# Editing a minibinder against bacterial thioredoxin

The target was bacterial thioredoxin.

Target sequence: MATELNKTTFKSEIIDAKANALVDFYAPWCGPCRMMGPIIDSLAAKFPNAKIVKVNIDESPEIAEAYNVSVIPTLVFFKGGEAVNTQVGVVAEAELAKQIQEML

Starting binder sequence: GEEEKKKYILALAKSGGKYYFFAARRKAPKDKEAAKKMMKEIFEKALKNLDKEIEFIEEGVFEEDVDEEEYEKSLEEIKKIIQ

Modelled complex:
């Protein structure tokens, strides 16, 4: 299952670590995000060497604002601790898997 | 239903042959036309990096205290459109 990050752990695990990562921005009230959950869990199992994490925008609104997340789910790919690609809305597992492989 | 109540916004959009299914929660005007205009602006901003025209196929606006069954039914209808 994908680890949830907050302001402190996002800074240490993504930014300071200069990580390559996929970040799923979500909220519990978000119906479309519920469709993404199983997809994210499946991909985390398929790519155990990939850093796949999530951020609750209600608990960490400052992270959501920093990356211009205005609707959810929004998936942001990081390379070397920098955001390099953003996918708005529900994304099919096959498409997301392709992008994860490109990130690795 | 006052203007200060938050509403759940669900949208299904199509651009460049791809579907975009997402949600937002915002304080929205009670007037349905004003709420739709606000929703369109939010969604266009979210998709502004797309270099293609955006077509909104389905939109749902729900009060914060909406019946969960009604919300789930709307979600299932959108899933059928996406296939």
């Amino acid at each position: 299952m994908a680890t949830e990050l907050n302001k402190t752990t996002f800074k240490s695990e993504i930014i300071d670590a200069k990580a390559n990562a996929l970040v799923d921005f979500y909220a519990p009230w978000c119906g479309p995000c519920r469709m993404m959950g199983p997809i994210i869990d499946s991909l985390a199992a398929k790519f155990p060497n990939a850093k796949i994490v999530k951020v609750n925008i209600d608990e960490s609104p400052e992270i959501a604002e920093a990356y211009n997340v205005s609707v959810i789910p929004t998936l942001v790919f990081f390379k070397g601790g920098e955001a390099v690609n953003t996918q708005v809305g529900v994304v099919a597992e096959a498409e997301l898997a392709k992008q994860i492989q490109e990130m690795l | 239903g006052e203007e200060e109540k938050k509403k759940y916004i669900l949208a299904l959009a199509k651009s460049g042959g791809k579907y975009y299914f997402f949600a937002a929660r915002r304080k929205a005007p009670k007037d349905k036309e004003a709420a739709k205009k606000m929703m369109k602006e939010i969604f266009e901003k979210a998709l502004k990096n797309l270099d293609k025209e955006i077509e909104f196929i389905e939109e749902g606006v729900f009060e914060e205290d909406v019946d969960e069954e009604e919300y789930e039914k709307s979600l299932e209808e959108i899933k059928k459109i996406i296939q």

All structures and outcomes here came from computational predictions of the binding interface, not from measurements.

## 1. p.Arg26Glu/p.Ile42Phe/p.Leu47Ala

The takeaway for p.Arg26Glu/p.Ile42Phe/p.Leu47Ala was that predicted binding deteriorated sharply from the starting design, which remained the incumbent. Binder Arg26 had hydrogen-bonded to the backbone of target Ser70, Ile42 had grazed target Ser70 and Val71, and Leu47 had rested against target Val88. The variant could not be placed reliably on the target. The charge reversal, the added bulk or the shortened hydrophobic side chain could each have been responsible.

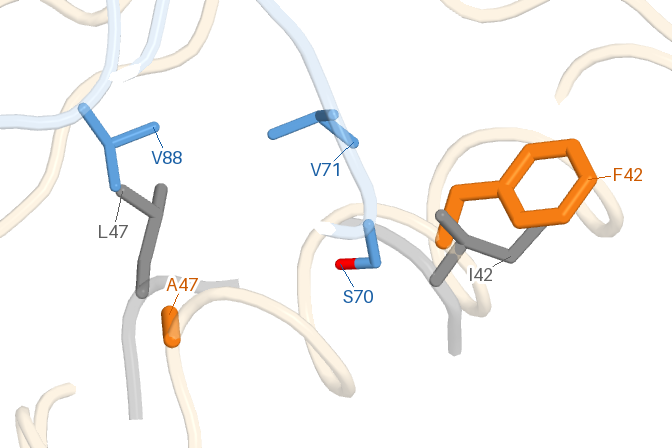
Close-up of p.Ile42Phe/p.Leu47Ala, with old side chains in gray, new ones in orange, and target Ser70, Val71 and Val88 in blue. Throughout, dashed lines are the polar contacts of just the one model drawn; the discussion ignores those that don't recur across predictions.

## 2. p.Tyr19Ile/p.Phe22Tyr/p.Ala46Met

In mutant p.Tyr19Ile/p.Phe22Tyr/p.Ala46Met, predicted target binding was greatly diminished. On the binder's second strand, Tyr19 had brushed target Val90, while Phe22 had lain against target Val71, Val88 and Gly89. Ala46, in the binder's first helix, had also met target Val71. No dependable complex emerged. A hydroxyl or a longer side chain may have crowded this largely nonpolar patch, but the trial did not separate the edits.

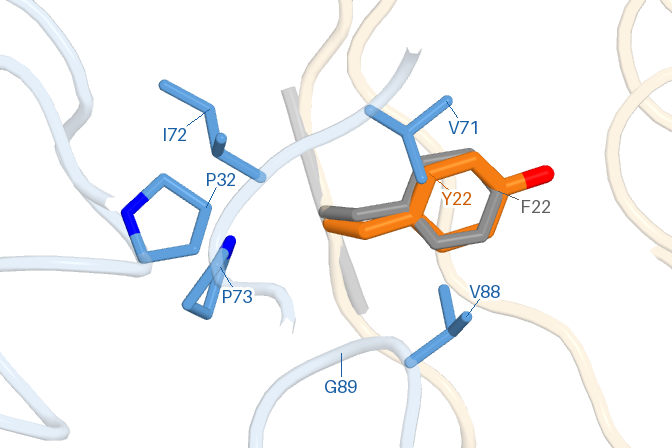
The p.Phe22Tyr edit with target Pro32, Val71, Ile72, Pro73, Val88 and Gly89.

## 3. p.Leu10Asn/p.Glu72Gln/p.Lys79Glu

It seemed from the prediction that p.Leu10Asn/p.Glu72Gln/p.Lys79Glu bound far less strongly than the incumbent. Binder Leu10 had contacted target Pro32; in the binder's second helix, Glu72 had formed a salt bridge with target Arg34 and Lys79 had leaned on target Met35. The variant's placement was uncertain. Losing a hydrophobic contact and a charge pair together was a plausible cause, though no single edit could be blamed.

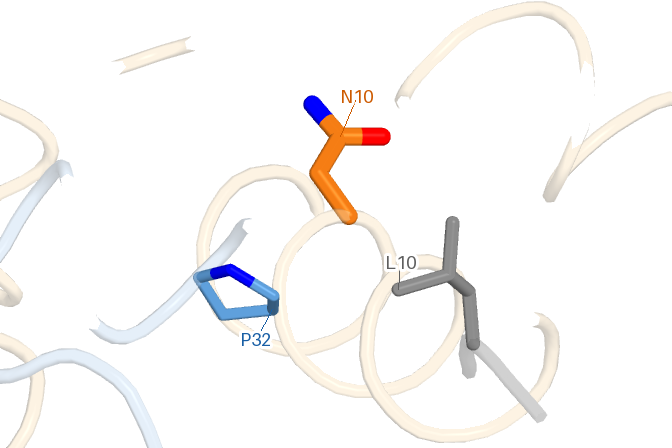
The p.Leu10Asn edit beside target Pro32, with the variant overlaid on the incumbent's pose.

## 4. p.Phe21Arg/p.Arg26Lys/p.Ala46Pro

All told, p.Phe21Arg/p.Arg26Lys/p.Ala46Pro was predicted to bind much more weakly. Binder Phe21 had nestled among target Pro32, Met35 and Val90, sharing a backbone hydrogen bond with the last. Binder Arg26 and Ala46 had engaged target Ser70 and Val71, respectively. The model found no trustworthy arrangement for the variant. Arginine brought charge to a hydrophobic site, lysine offered less reach than arginine, and proline tends to break helices, so any of them might have contributed.

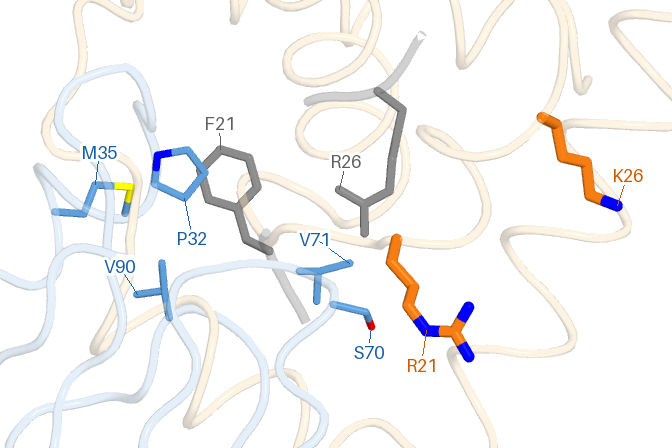
The p.Phe21Arg/p.Arg26Lys edits superposed on the incumbent's pose, with target Pro32, Met35, Ser70, Val71 and Val90.

## 5. p.Arg25Met

Given p.Arg25Met, the model expected essentially unaltered binding, and the edit was not kept. Arg25, on the binder's second strand, had lain against target Trp29 and formed a salt bridge with target Asp58. Methionine preserved the tryptophan contact without the charge pair. This suggested that covering the indole ring with a long side chain mattered more here than the salt bridge.

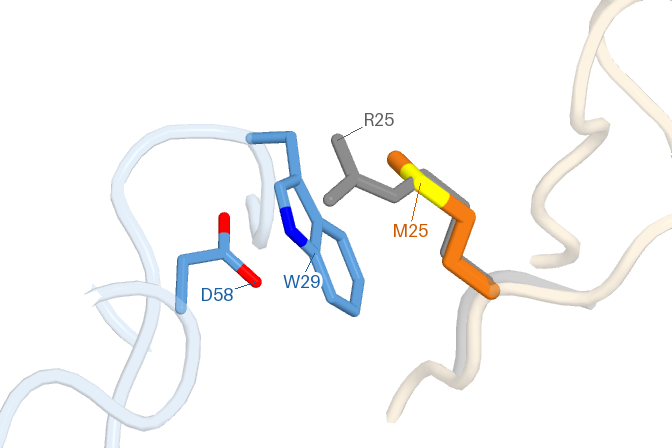
The p.Arg25Met edit with target Trp29 and Asp58.

## 6. p.Lys79Ile

Checked in silico, p.Lys79Ile looked like a binder upgrade and became the incumbent. Both lysine and isoleucine touched target Met35 from the binder's second helix, and binder Ile82 now joined that contact. An uncharged, branched side chain probably made a better neighbor for the nonpolar methionine.

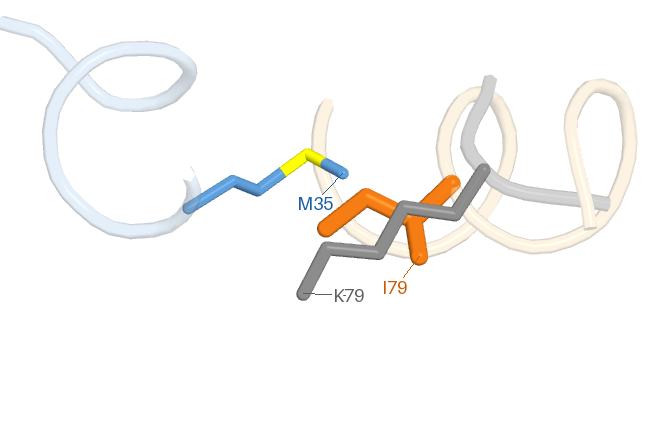
The p.Lys79Ile edit beside target Met35.

## 7. p.Phe62Tyr

For p.Phe62Tyr, the takeaway was that predicted binding deteriorated, so the edit was dropped. Position 62 sat on the binder's third strand, where neither ring made lasting contact with the target. The contacts did not explain the result.

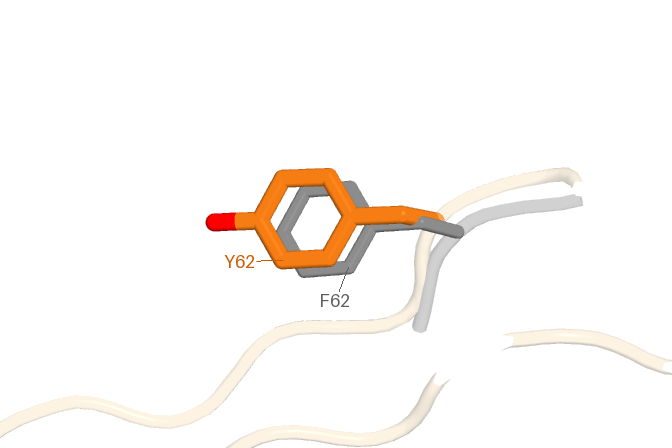
The p.Phe62Tyr edit, with no target residue near enough to draw.

## 8. p.Leu10Trp

Mutant p.Leu10Trp showed diminished target binding in the model and was set aside. Leu10 had reached from the binder's first strand to target Pro32, whereas tryptophan held no consistent target contact. Binder Tyr71 gained packing against target Arg34, evidently without making up the difference. The indole may have been too bulky for the space that leucine had filled.

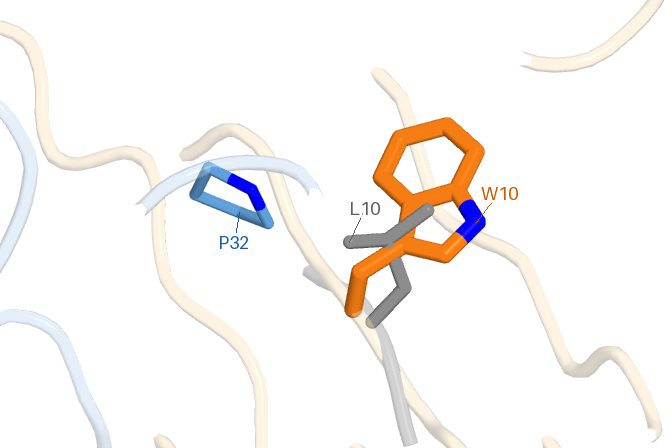
The p.Leu10Trp edit beside target Pro32.

## 9. p.Ala23Val/p.Lys27Glu/p.Glu58Lys

As modelled, p.Ala23Val/p.Lys27Glu/p.Glu58Lys seemed to bind more strongly than the incumbent, and all three edits were carried forward with p.Lys79Ile. Binder Ala23 had touched target Pro32 and made a backbone hydrogen bond with target Ile72. Valine retained both and also reached target Trp29 and Cys30, while binder Leu75 gained contact with target Pro32. Binder positions 27 and 58 had no persistent target contact before or after. Valine suits strands and may have filled a small gap, but its effect was not isolated from the charge swaps.

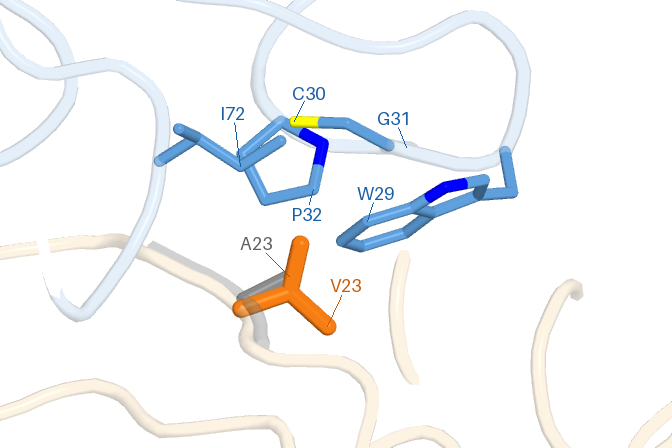
The p.Ala23Val edit with target Trp29, Cys30, Gly31, Pro32 and Ile72.

## 10. p.Leu75Gln

All told, the p.Leu75Gln variant was computed to bind more weakly and was not retained. Leu75, in the binder's second helix, had covered target Gly31 and Pro32. Glutamine instead hydrogen-bonded to the Gly31 backbone, and binder Tyr71 lost its own bond there. Binder Leu10 also left target Pro32, although binder Arg26 gained packing against target Ser70. The amide apparently traded one hydrogen bond for another at the expense of nonpolar contact.

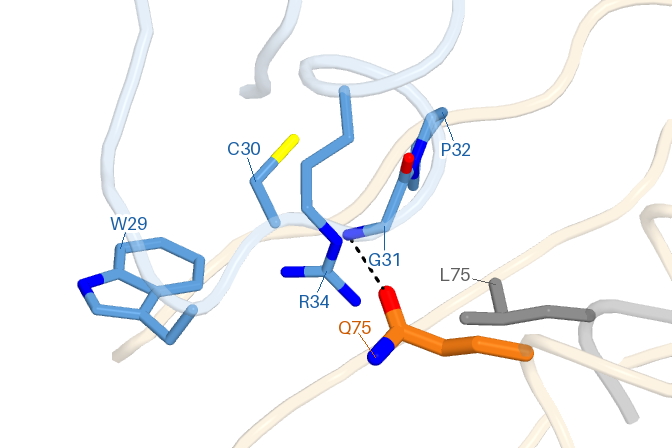
The p.Leu75Gln edit with target Trp29, Cys30, Gly31, Pro32 and Arg34.

## 11. p.Phe22Trp/p.Val23Ala/p.Tyr71Ala

Given p.Phe22Trp/p.Val23Ala/p.Tyr71Ala, the model expected severely diminished binding. Binder Phe22 had sat against target Val71 and Val88, and Val23 against target Trp29, Cys30 and Pro32. Binder Tyr71 had hydrogen-bonded to the backbone of target Trp29 and Gly31. The variant had no well-defined docking position. Earlier incumbents had accommodated Ala23, which cast suspicion on the larger ring or the removed tyrosine without settling the matter.

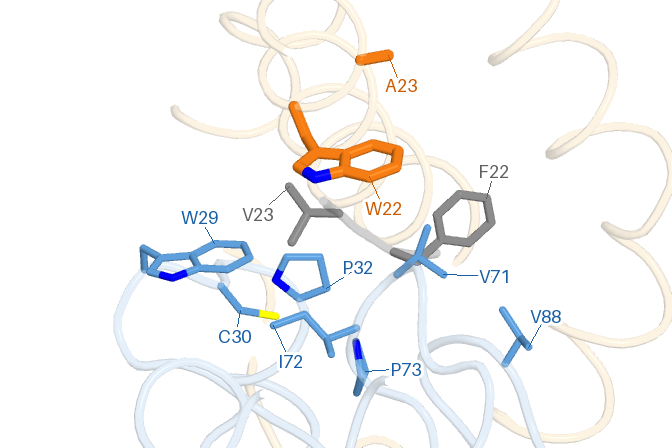
The p.Phe22Trp/p.Val23Ala edits overlaid on the incumbent's pose, with target Trp29, Cys30, Pro32, Val71, Ile72, Pro73 and Val88.

## 12. p.Phe22Tyr

Checked alone in silico, p.Phe22Tyr looked like a major binder downgrade. Phenylalanine had fitted against target Val71 and Val88, and adding just a hydroxyl left the model without a reliable complex. The site probably lacked either room or a hydrogen-bond partner for that group. This edit might therefore have been enough to cause the decline in trial 2, although the background differed.

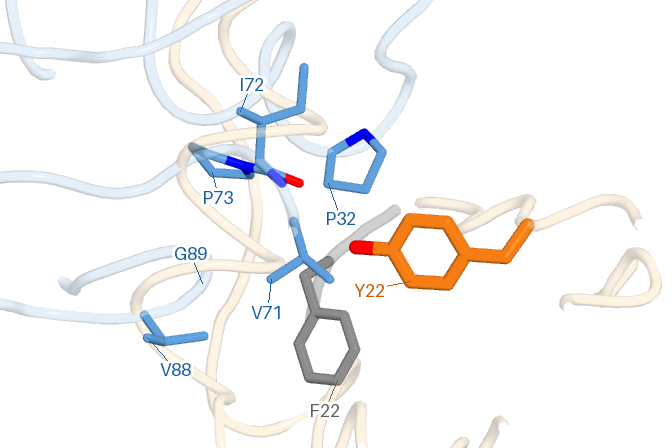
The p.Phe22Tyr edit superposed on the incumbent's pose, with target Pro32, Val71, Ile72, Pro73, Val88 and Gly89.

## 13. p.Lys18Asn

The takeaway for p.Lys18Asn was a steep deterioration in predicted binding. In the incumbent, Lys18 on the binder's second strand had only skimmed target Gln87, which hardly explained why the variant could not be docked with confidence. In the starting design, however, it had formed a salt bridge with target Glu95. The short, neutral asparagine may have given up a useful attraction to that acidic residue.

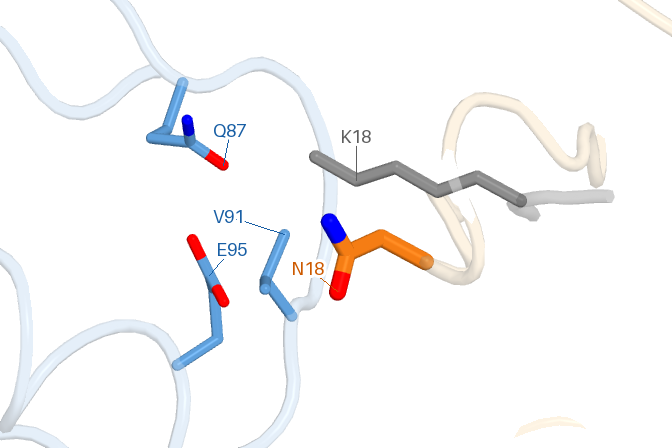
The p.Lys18Asn edit with target Gln87, Val91 and Glu95.

## 14. p.Phe21Tyr

In mutant p.Phe21Tyr, predicted target binding was enhanced, making it the new incumbent. Tyrosine kept phenylalanine's contacts with target Pro32, Met35 and Val90, including the backbone hydrogen bond to Val90. Meanwhile, binder Leu75 lost contact with target Pro32, and binder Ile79 and Ile82 with target Met35. These changes did not account for the gain, but position 21 accepted a hydroxyl where its neighbor at 22 had not.

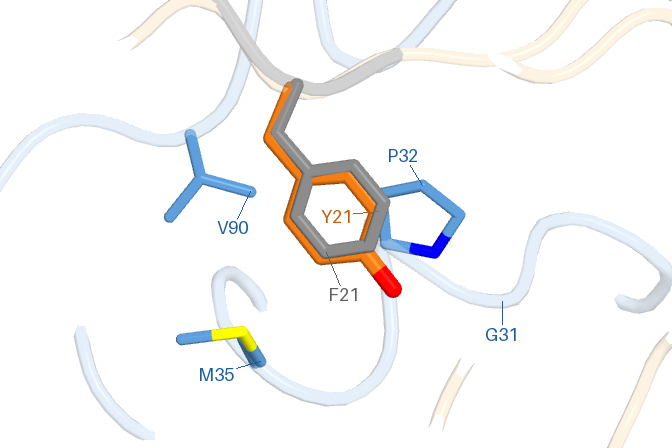
The p.Phe21Tyr edit with target Gly31, Pro32, Met35 and Val90.

## 15. p.Ile42Met

It seemed from the model that p.Ile42Met bound far less strongly than the incumbent. From the binder's first helix, isoleucine had lightly touched target Val71, and methionine only grazed target Ser70 and Val71. The losses lay elsewhere: binder Lys18's salt bridge to target Glu95, and both binder Arg26's hydrogen bond and binder Lys45's packing at target Ser70. The branched isoleucine may have helped hold those parts of the binder in position.

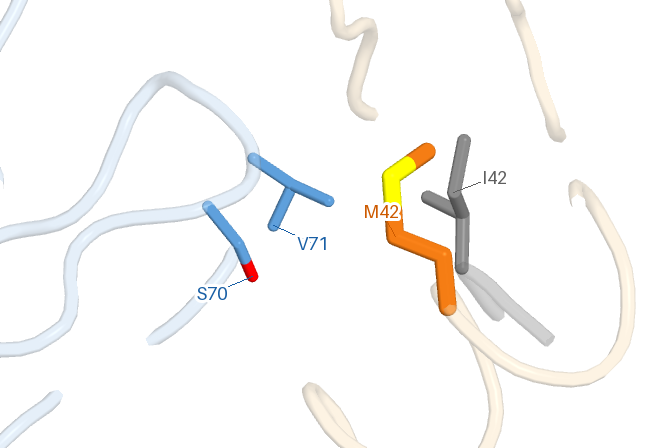
The p.Ile42Met edit with target Ser70 and Val71.

## 16. p.Arg26His

All told, the p.Arg26His variant was predicted to bind far more weakly. Arginine had hydrogen-bonded from the binder's second strand to the backbone of target Ser70, which histidine scarcely reached. Binder Lys45 also lost that serine, while binder Phe22 gained contact with target Gly89. Histidine was probably too short to replace arginine as a donor. The declines with glutamate and lysine here were consistent with a preference for arginine, though those had come with other edits.

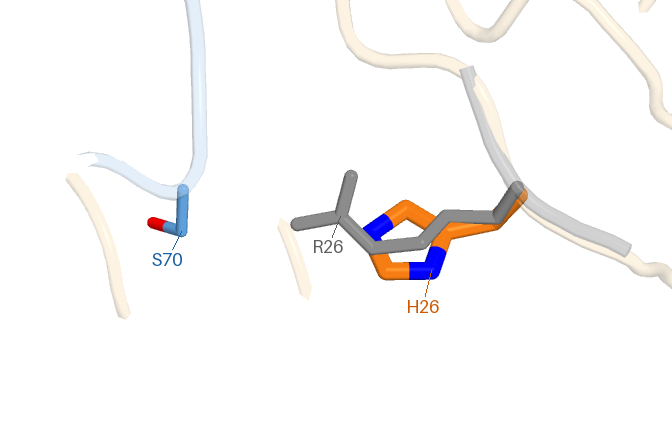
The p.Arg26His edit beside target Ser70.

## 17. p.Asp51Glu/p.Val61Asp/p.Val66Glu

Given p.Asp51Glu/p.Val61Asp/p.Val66Glu, the model expected greatly diminished binding, and the incumbent stood. Binder Asp51 and Val66 lay in loops and Val61 on the third strand, none in sustained contact with the target. Interface contacts thus did not explain why the variant lacked a credible bound arrangement. Replacing valines with acids might have unsettled the binder's own fold, particularly as aspartate suits strands poorly.

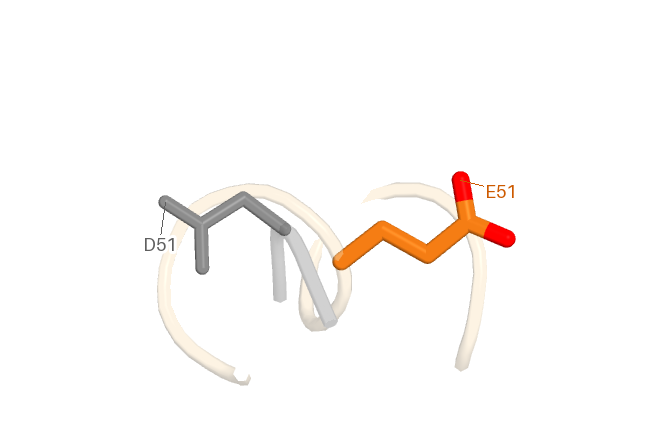
The p.Asp51Glu edit overlaid on the incumbent's pose, with no target residue near enough to draw.

## The best design and what the predictions favored

The last incumbent, p.Phe21Tyr/p.Ala23Val/p.Lys27Glu/p.Glu58Lys/p.Lys79Ile, was the best overall. It was predicted to bind far better than the starting design, with a confidently modelled interface.

Final binder sequence: GEEEKKKYILALAKSGGKYYYFVARREAPKDKEAAKKMMKEIFEKALKNLDKEIEFIKEGVFEEDVDEEEYEKSLEEIIKIIQ

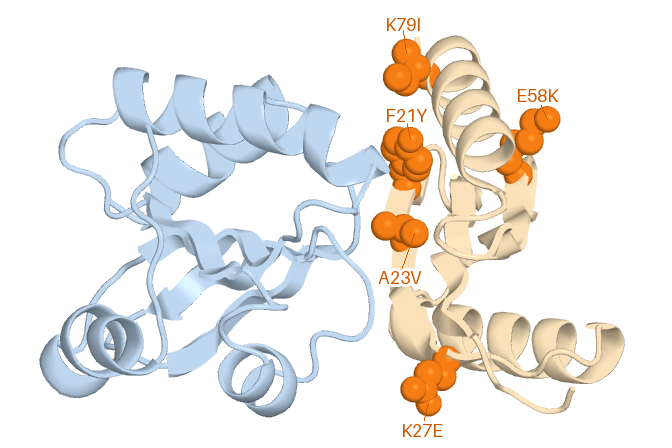
The whole final complex, with the target in pale blue, the binder in pale orange and side chains that differ from the start as orange spheres.

The predictions favored a binder whose second strand made backbone hydrogen bonds from position 21 to target Val90 and from 23 to target Ile72. Tyrosine was preferred at 21, against target Pro32, Met35 and Val90, and phenylalanine at 22, against target Val71 and Val88. Valine at 23 reached target Trp29, Cys30 and Pro32, though its benefit was seen only in combination. Long, basic side chains flanked this stretch, with Lys18 near target Glu95 and Arg26 at the backbone of target Ser70. Binder position 25 could cover target Trp29 with either arginine or methionine.

Around that strand, the model favored leucines at binder positions 10 and 75, beside target Pro32 and Gly31, and isoleucines at 42 and 79, although neither isoleucine packed firmly against the target in the end. Binder Tyr71 bonded to the backbone of target Trp29 and Gly31, and binder Glu72 paired with target Arg34, but neither was edited alone.

The predictions argued against a hydroxyl at binder position 22 or 62, tryptophan at 10, glutamine at 75, methionine at 42, and shorter side chains at 18 or 26. They also favored caution with hydrophobic residues away from the interface, which may have supported the binder's fold.